The target was a bacterial coiled coil domain-containing protein, possibly a single domain of a longer chain. Its binding site was a long, almost entirely helical surface, where aromatic and aliphatic side chains lay among charged and small polar residues.

Target sequence: MSIKEKVKRQIDEMDDQIKVWEAKMDSAKAEAKAEYKEKLAVLKAKRNDVKARFEELADAAEDKWEESKDVFASASDSFKEGFNKLKSLFG

The starting design was a 72-residue minibinder with two helices: SLRKKRRVKRKAERLYDRSMDRMLDLLERLVTGTPEERAEAKEQMKEFKEDLEAEVEEIEEEAKEVLAEMAS

This is the structural model for those sequences.
């Protein structure tokens, strides 16, 4: 998998989280909406930051990615597995 | 109690945010660094994985205790 595809997948996951929080905000009581708006702004800023930092870089760095992809994949898999486990506990 | 559950959930959310930021910073170093910087980032990525797994396990144990209290 290329670094461009890996970064795009990460951006897609962040977009999915944004959609979940938008739905929560739409159904929330007025008091909770301000907190959800702030969280949404932070998520969107982080998503834009990821896109800006890595999109051009992903095109330029493919050979460096090939050297490092196994190390990153191992850490990324542990991140995903760990947070899926915690997420299932809080339902 | 619900307060304990909320506290543990916030711990998990903070760990997620810190871990995402750290993982992406290390990815950038792995891709853009000098050979020396990339070697250091590879070691730090392995350390990140180990530290993350330990912190998730700790939060998992706290969550299970709280949920067990609430179920009894």

All structures and outcomes described here were computed predictions, and none was checked by experiment. Each variant was made from, and compared with, the best design so far, called the baseline.

Variant 1, K49→E + E53→A, altered binder helix 2, where K49 lay against target S74, A75 and S78, and E53 hydrogen-bonded to target S78. It ranked far worse than the starting design, and no reliable binding arrangement emerged. Alanine cannot make that side-chain hydrogen bond, and glutamate offers less hydrocarbon than lysine, so either edit could have been responsible.

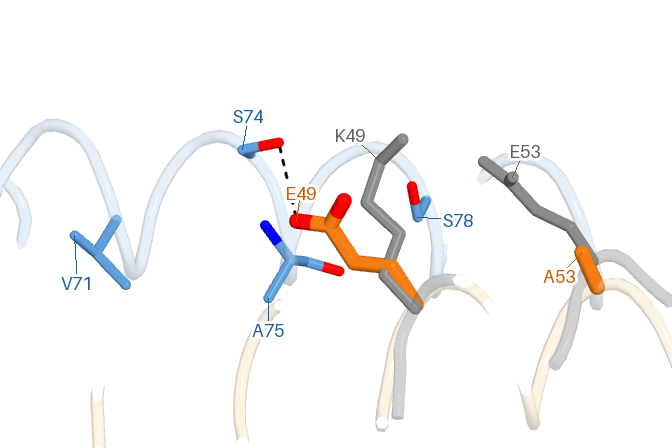
K49→E + E53→A near target S74, A75 and S78, with old side chains in gray, new ones in orange and target residues in blue. In every panel, a dashed line is a polar contact in that particular model; the description keeps to bonds found in a majority of the models.

Variant 2 carried R38→L alone. This helix 2 arginine formed a salt bridge with target E67 while resting against the like-charged target K64. The result was a predicted loss. Leucine still touched E67, and binder G33 gained a backbone hydrogen bond to target K64, but the salt bridge was gone. That charge pair was probably worth more than relief from the nearby repulsion.

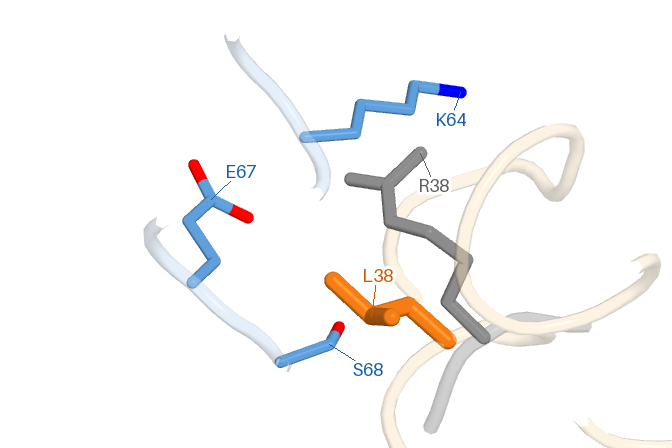
R38→L beside target K64, E67 and S68.

In variant 3, K5→D + F48→Y + L67→M replaced residues that touched target F90, A75 and L89, respectively. It was far inferior by the score and could not be placed on the target with confidence. A short acid may have covered F90 poorly, or the tyrosine hydroxyl may have fitted badly near A75, but the edits were not separated.

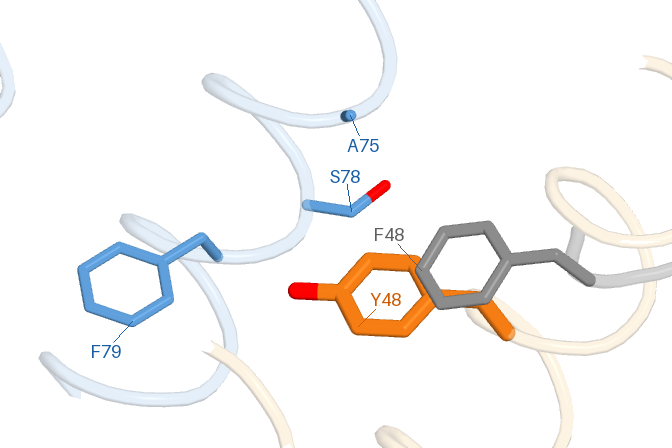
F48→Y with target A75, S78 and F79.

Variant 4 made the single edit L24→I in helix 1, where leucine contacted target V50. The predicted loss was large, leaving no dependable model of the complex. Isoleucine is just as hydrophobic but branches closer to the backbone, which suggested that side-chain shape or helix preference mattered here.

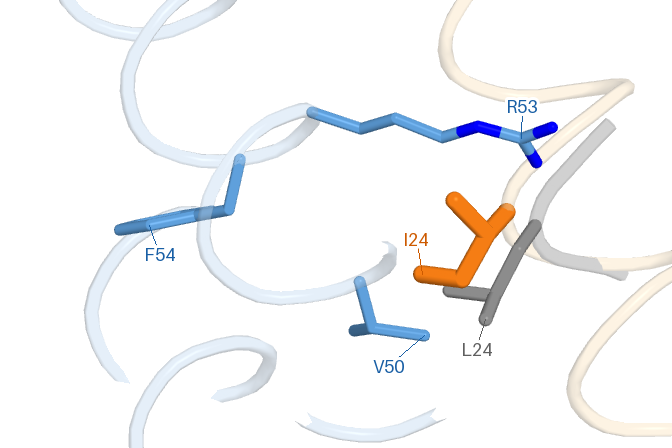
L24→I next to target V50, R53 and F54.

Variant 5 combined Y16→F + R38→E + K64→R. Binder Y16 lay against target F79 and F83, binder R38 paired with target E67, and binder K64 only grazed target L89. The variant ranked far worse, and its position on the target was uncertain. Placing an acid opposite E67 was a plausible cause, although the other edits could have contributed.

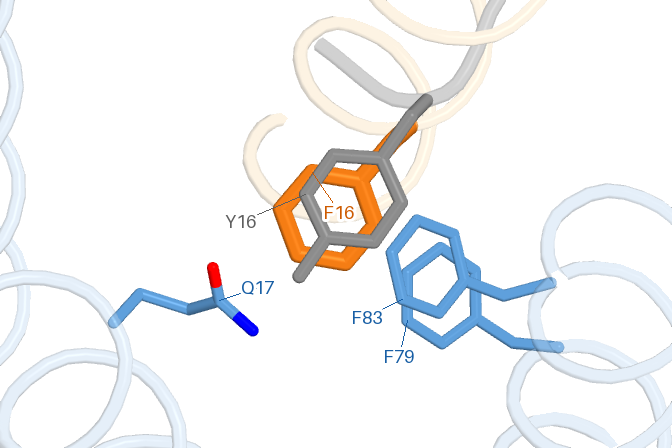
Y16→F among target Q17, F79 and F83.

Variant 6, V8→I + M23→W + L24→R, was confined to helix 1. Binder V8 had contacted target F90, M23 had met target F72, S76 and F79, and L24 had covered target V50. A large predicted loss followed, with no trustworthy bound structure. Tryptophan may have crowded the aromatic patch, and arginine may have been a poor partner for a valine.

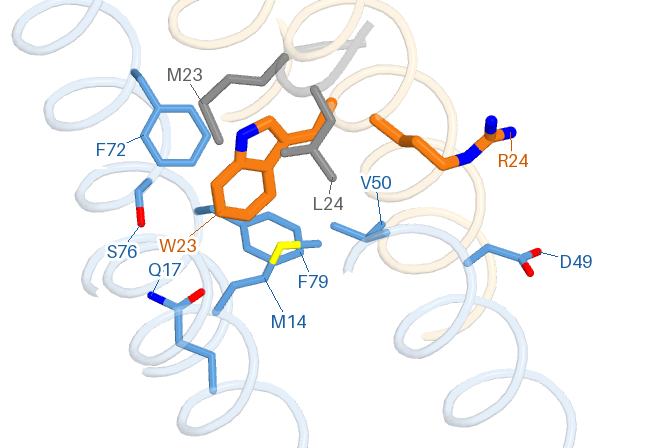
M23→W + L24→R with target V50, F72, S76 and F79.

Variant 7 introduced A12→V + L67→E. In helix 1, A12 scarcely reached target F83, L86 and F90, while L67 in helix 2 rested on target L89. The pair was inferior by the score. Valine packed against F83 and L86, but the glutamate held no steady contact. Binder K42 gained a salt bridge to target E67, and binder M20 lost target Q10. Giving up the hydrophobic contact with L89 may have outweighed the added packing.

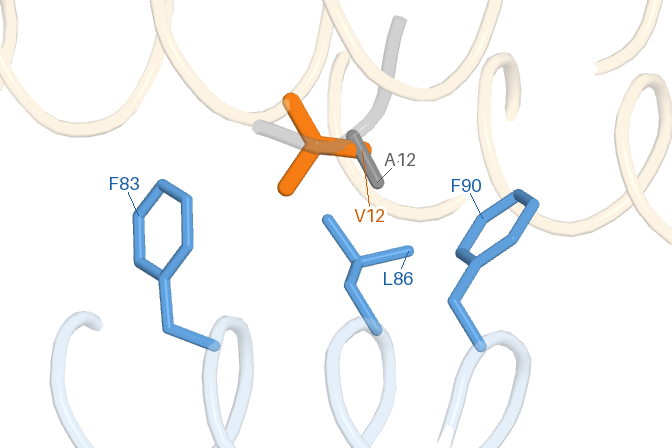
A12→V facing target F83, L86 and F90.

In variant 8, K42→L changed a helix 2 lysine that had only marginal contact with target E67, S68 and V71. It ranked far worse and yielded no convincing complex. Such light contacts did not explain the size of the effect.

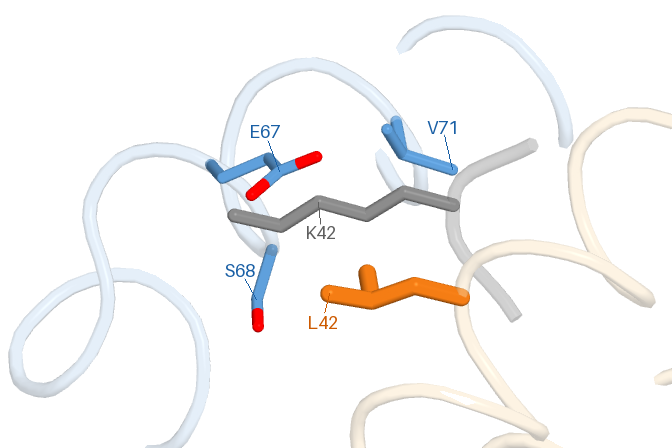
K42→L near target E67, S68 and V71.

Variant 9 was D25→V + M45→Q. Binder D25 formed a salt bridge with target R53, and binder M45 lay across target V71, F72 and A75. This variant ranked worse. Valine hardly reached R53, while glutamine kept V71 and hydrogen-bonded to target S74 but left F72 and A75. Other contacts shifted, with binder L30 gaining target V71 and F72 and binder V31 losing target L57 and A61. The new interactions apparently did not repay the lost packing and charge pair.

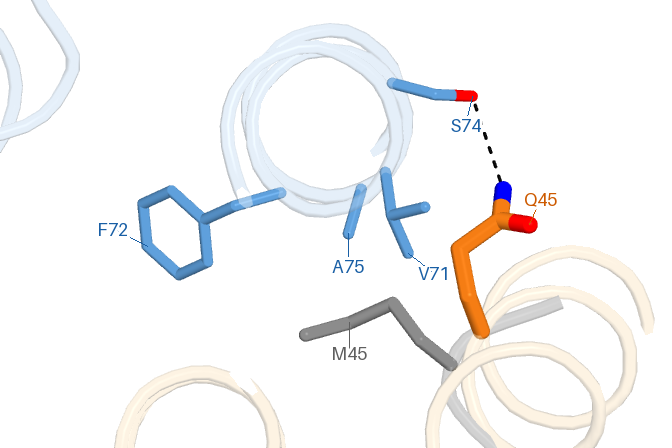
M45→Q with target V71, F72, S74 and A75.

Variant 10, V8→W + S19→D, replaced helix 1 residues that touched target F90 and F79, respectively. By the score it was far inferior, and its binding mode was unresolved. A carboxylate against a phenylalanine is generally costly, and tryptophan may have been too bulky at position 8, though neither edit was tried alone.

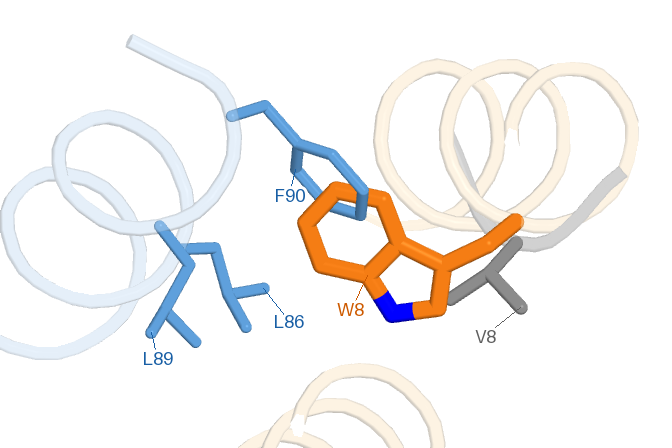
V8→W near target L86, L89 and F90, with the variant laid onto the earlier design's pose.

Variant 11 joined S19→T + V31→N + E60→V. Binder S19 touched target F79, V31 sat against target I3, L57 and A61, and E60 contacted target L89 and formed a salt bridge with target K85. The outcome was a large predicted loss, without a reliable placement of the binder. A polar amide in the hydrophobic surroundings of position 31 was one possible cause.

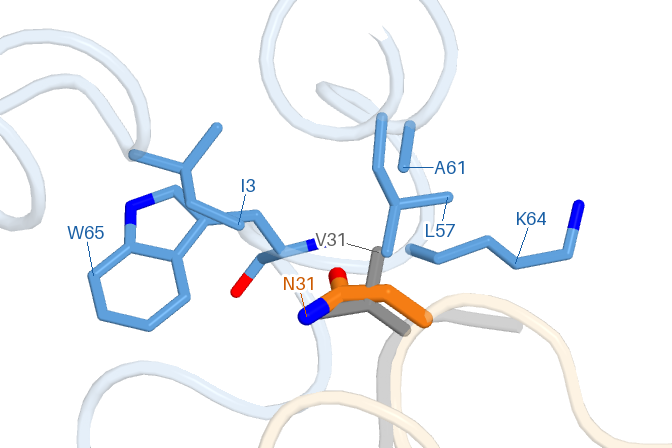
V31→N near target I3, L57, A61 and W65, with the variant superimposed on the earlier design's pose.

Variant 12 carried M23→L + R38→Q + V56→I. The methionine had contacted target F72, S76 and F79, the arginine target K64 and E67, and the valine target G82 and L86. It ranked worse, so the starting design remained the baseline. Binder L23 exchanged target F79 for M14, I56 kept the same partners, and Q38 only brushed K64 and E67. As in variant 2, the missing salt bridge was a likely contributor.

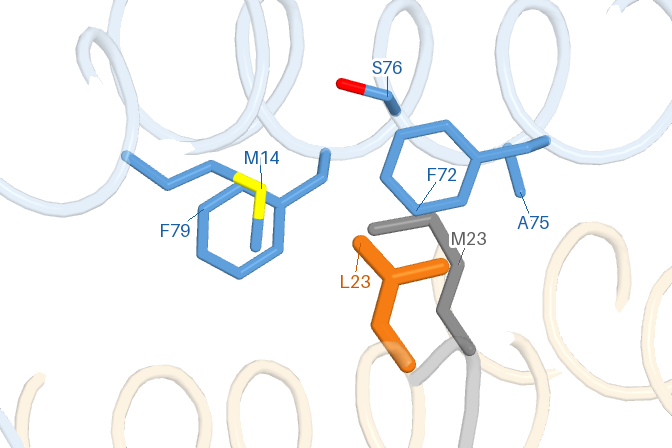
M23→L among target M14, F72, S76 and F79.

Variant 13 made the edit T32→K at the end of helix 1, where threonine lightly touched target L57. It ranked better and became the baseline. Lysine packed against L57 and formed a salt bridge with target E56, so its long hydrocarbon stem and charged tip appeared to suit this mixed surface. Further along, binder D17 paired with target K46, and binder M20 and L24 added contacts with target V50 and R53, respectively, while binder V31 lost target A61.

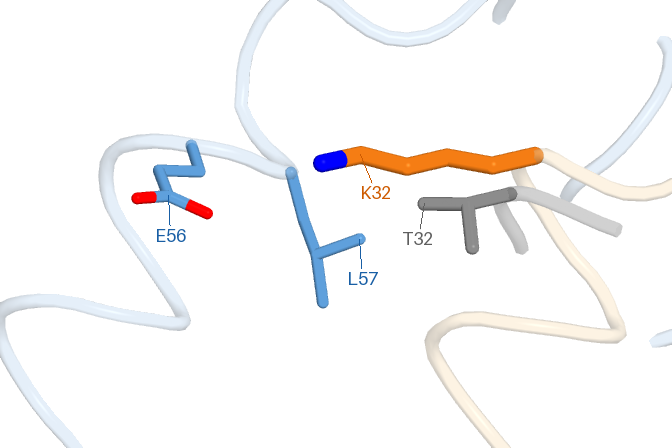
T32→K beside target E56 and L57.

In variant 14, M45→W replaced the helix 2 methionine lying on target V71, F72 and A75. It proved far inferior by the score, and no bound arrangement was predicted with confidence. The rigid indole was probably too large. Together with the glutamine in variant 9, this suggested a preference for a flexible, nonpolar side chain of moderate size.

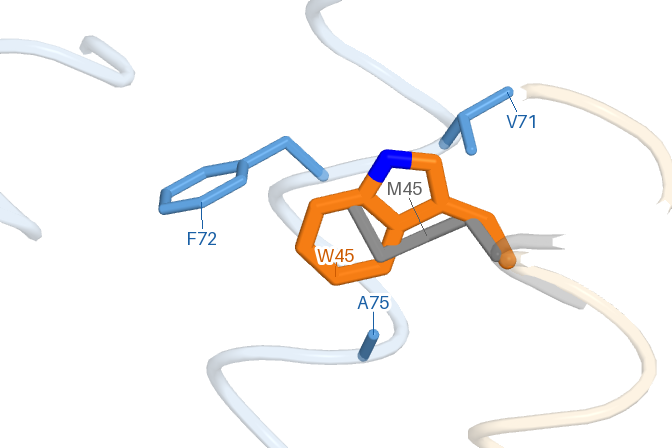
M45→W against target V71, F72 and A75.

Variant 15 paired A12→V + E60→A. Binder A12 just reached target F83 and L86, while binder E60 contacted target L89 and formed a salt bridge with target K85. The predicted gain was large, and both edits joined T32→K in the baseline. Valine packed against F83 and L86, whereas the new alanine only skimmed target K85, L86 and L89. Binder D21 gained a salt bridge to target R53, and binder M23 and L30 reached target A75 and V71, respectively. Target E56 lost both its pairing with binder K32 and its unfavorable proximity to binder E28. Better filling beside F83 and L86 may have helped, but A12→V had also appeared in the lower-ranked variant 7, so neither edit could be credited alone.

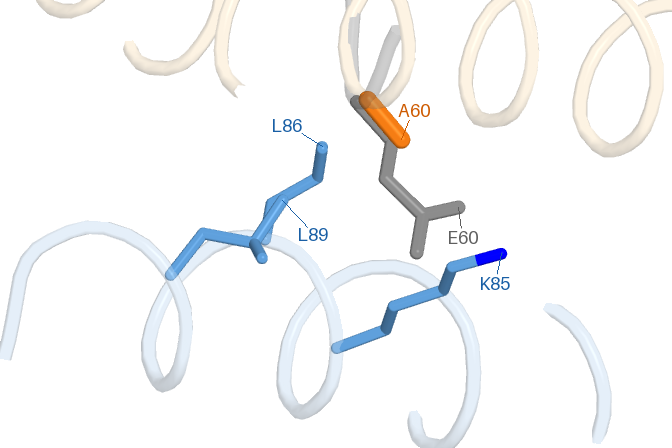
E60→A with target K85, L86 and L89.

Variant 16 was M20→L + R38→K + E65→A. Binder M20 touched target Q10, M14, K46, V50 and F79, R38 lay against target K64 and paired with target E67, and E65 had no steady partner. It ranked worse. Leucine kept all but K46, and lysine preserved the salt bridge but no longer packed on K64. Binder L30 lost target V71, and binder V31 lost target A60 and K64. Arginine may therefore have supported local packing in a way that positive charge alone did not.

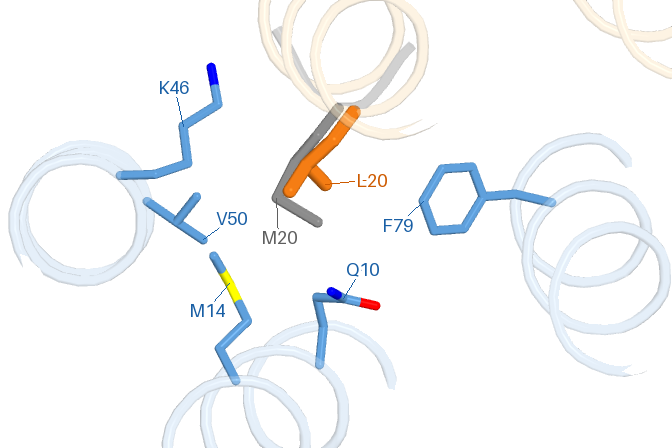
M20→L surrounded by target Q10, M14, K46, V50 and F79.

Variant 17 combined M20→L + M23→L + P35→E. Binder M20 had the contacts just described, M23 met target F72, A75, S76 and F79, and P35, early in helix 2, had no steady target contact. The variant was superior by the score, and all three edits were carried forward. Binder L20 retained every partner of the methionine, L23 kept F72 and S76, and E35 sat near the like-charged target E67. Binder M45 regained target F72, while binder D21 lost its salt bridge to target K46. These contacts did not clearly explain the gain, although leucine's strong helix preference may have contributed. Each leucine edit had earlier appeared in a lower-ranked variant that also replaced binder R38.

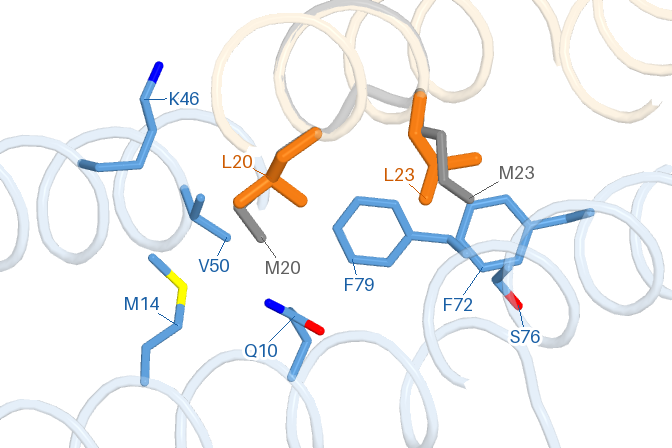
M20→L + M23→L with target Q10, M14, V50, F72, S76 and F79.

Variant 18 introduced V31→I + R38→L + E57→D. Binder V31 was nestled among target L57, A60, K64 and W65, while binder R38 and E57 formed salt bridges with target E67 and K85, respectively. A large predicted loss resulted. Isoleucine traded K64 for target I3, aspartate kept the K85 pairing, and leucine touched E67 with no charge to offer it. Despite new polar contacts elsewhere, binder L30 lost its backbone hydrogen bond to target S68, and binder K32 lost target D59 and A60. Since R38→L was unfavorable alone, it probably contributed, perhaps compounded by extra bulk at position 31.

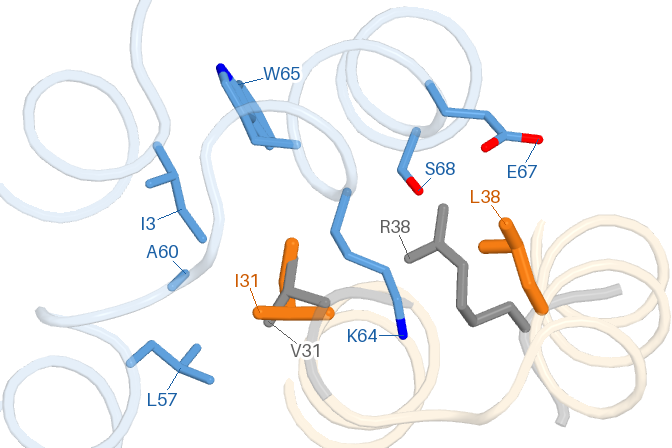
V31→I + R38→L near target I3, L57, A60, K64, W65 and E67.

Variant 19 carried Y16→R + V31→Q + E53→N. Binder Y16 packed against target F79 and F83 and hydrogen-bonded to target Q10, V31 occupied the patch around target L57 and W65, and E53 hydrogen-bonded to target S78. It ranked far worse, and the binder sat differently on the target. Arginine touched F83 and hydrogen-bonded to target N84 near the like-charged K87, glutamine kept only W65, and asparagine bonded to target R47. Polar replacements at hydrophobic anchor points may have undermined the earlier arrangement.

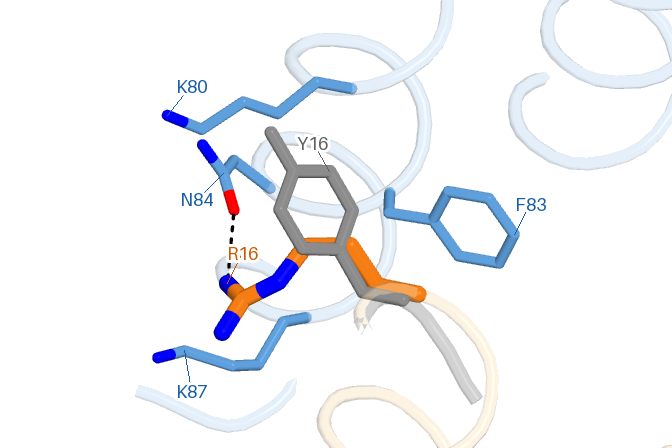
Y16→R near target K80, F83, N84 and K87, with the old binder laid onto the new pose.

The best design overall was variant 17, which differed from the start by A12→V + M20→L + M23→L + T32→K + P35→E + E60→A. It ranked far better than the starting design, and its interface was predicted with confidence.

Final sequence: SLRKKRRVKRKVERLYDRSLDRLLDLLERLVKGTEEERAEAKEQMKEFKEDLEAEVEEIAEEAKEVLAEMAS

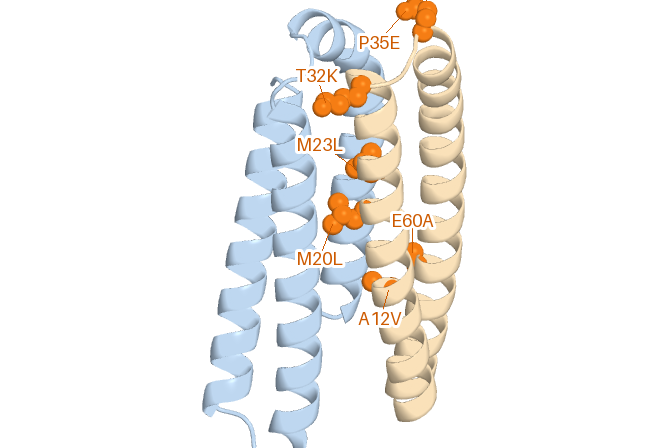
The whole final complex, with the target in pale blue, the binder in pale orange and the side chains that differ from the start as orange spheres.

Taken together, the predictions favored a long, closely fitted hydrophobic face spread over both binder helices. At one end, binder V8, V12, L15, Y16, L52, V56 and I59 covered the patch formed by target F79, F83, L86 and F90. In the middle, binder leucines 20, 23, 24 and 27 and the flexible M45 met the surface around target M14, V50, V71 and F72. At the other end, the small nonpolar V31 of the binder fitted against target L57 and W65. Several of these positions were never varied, so their roles rested on modelled contacts alone.

Around that face, the predictions favored long charged side chains able both to pack and to pair: binder R38 and K42 beside target E67, and binder K32 near target E56, L57 and D59. They also favored keeping binder K49 and E53 together near target S78, whereas alanine was accepted at binder position 60 alongside V12. The clearest edits to avoid were isoleucine at binder position 24, tryptophan at 45 and leucine at 38 or 42. Combined edits argued, less directly, against other replacements of R38 and against adding charge, polar amides or bulky rings to the hydrophobic face.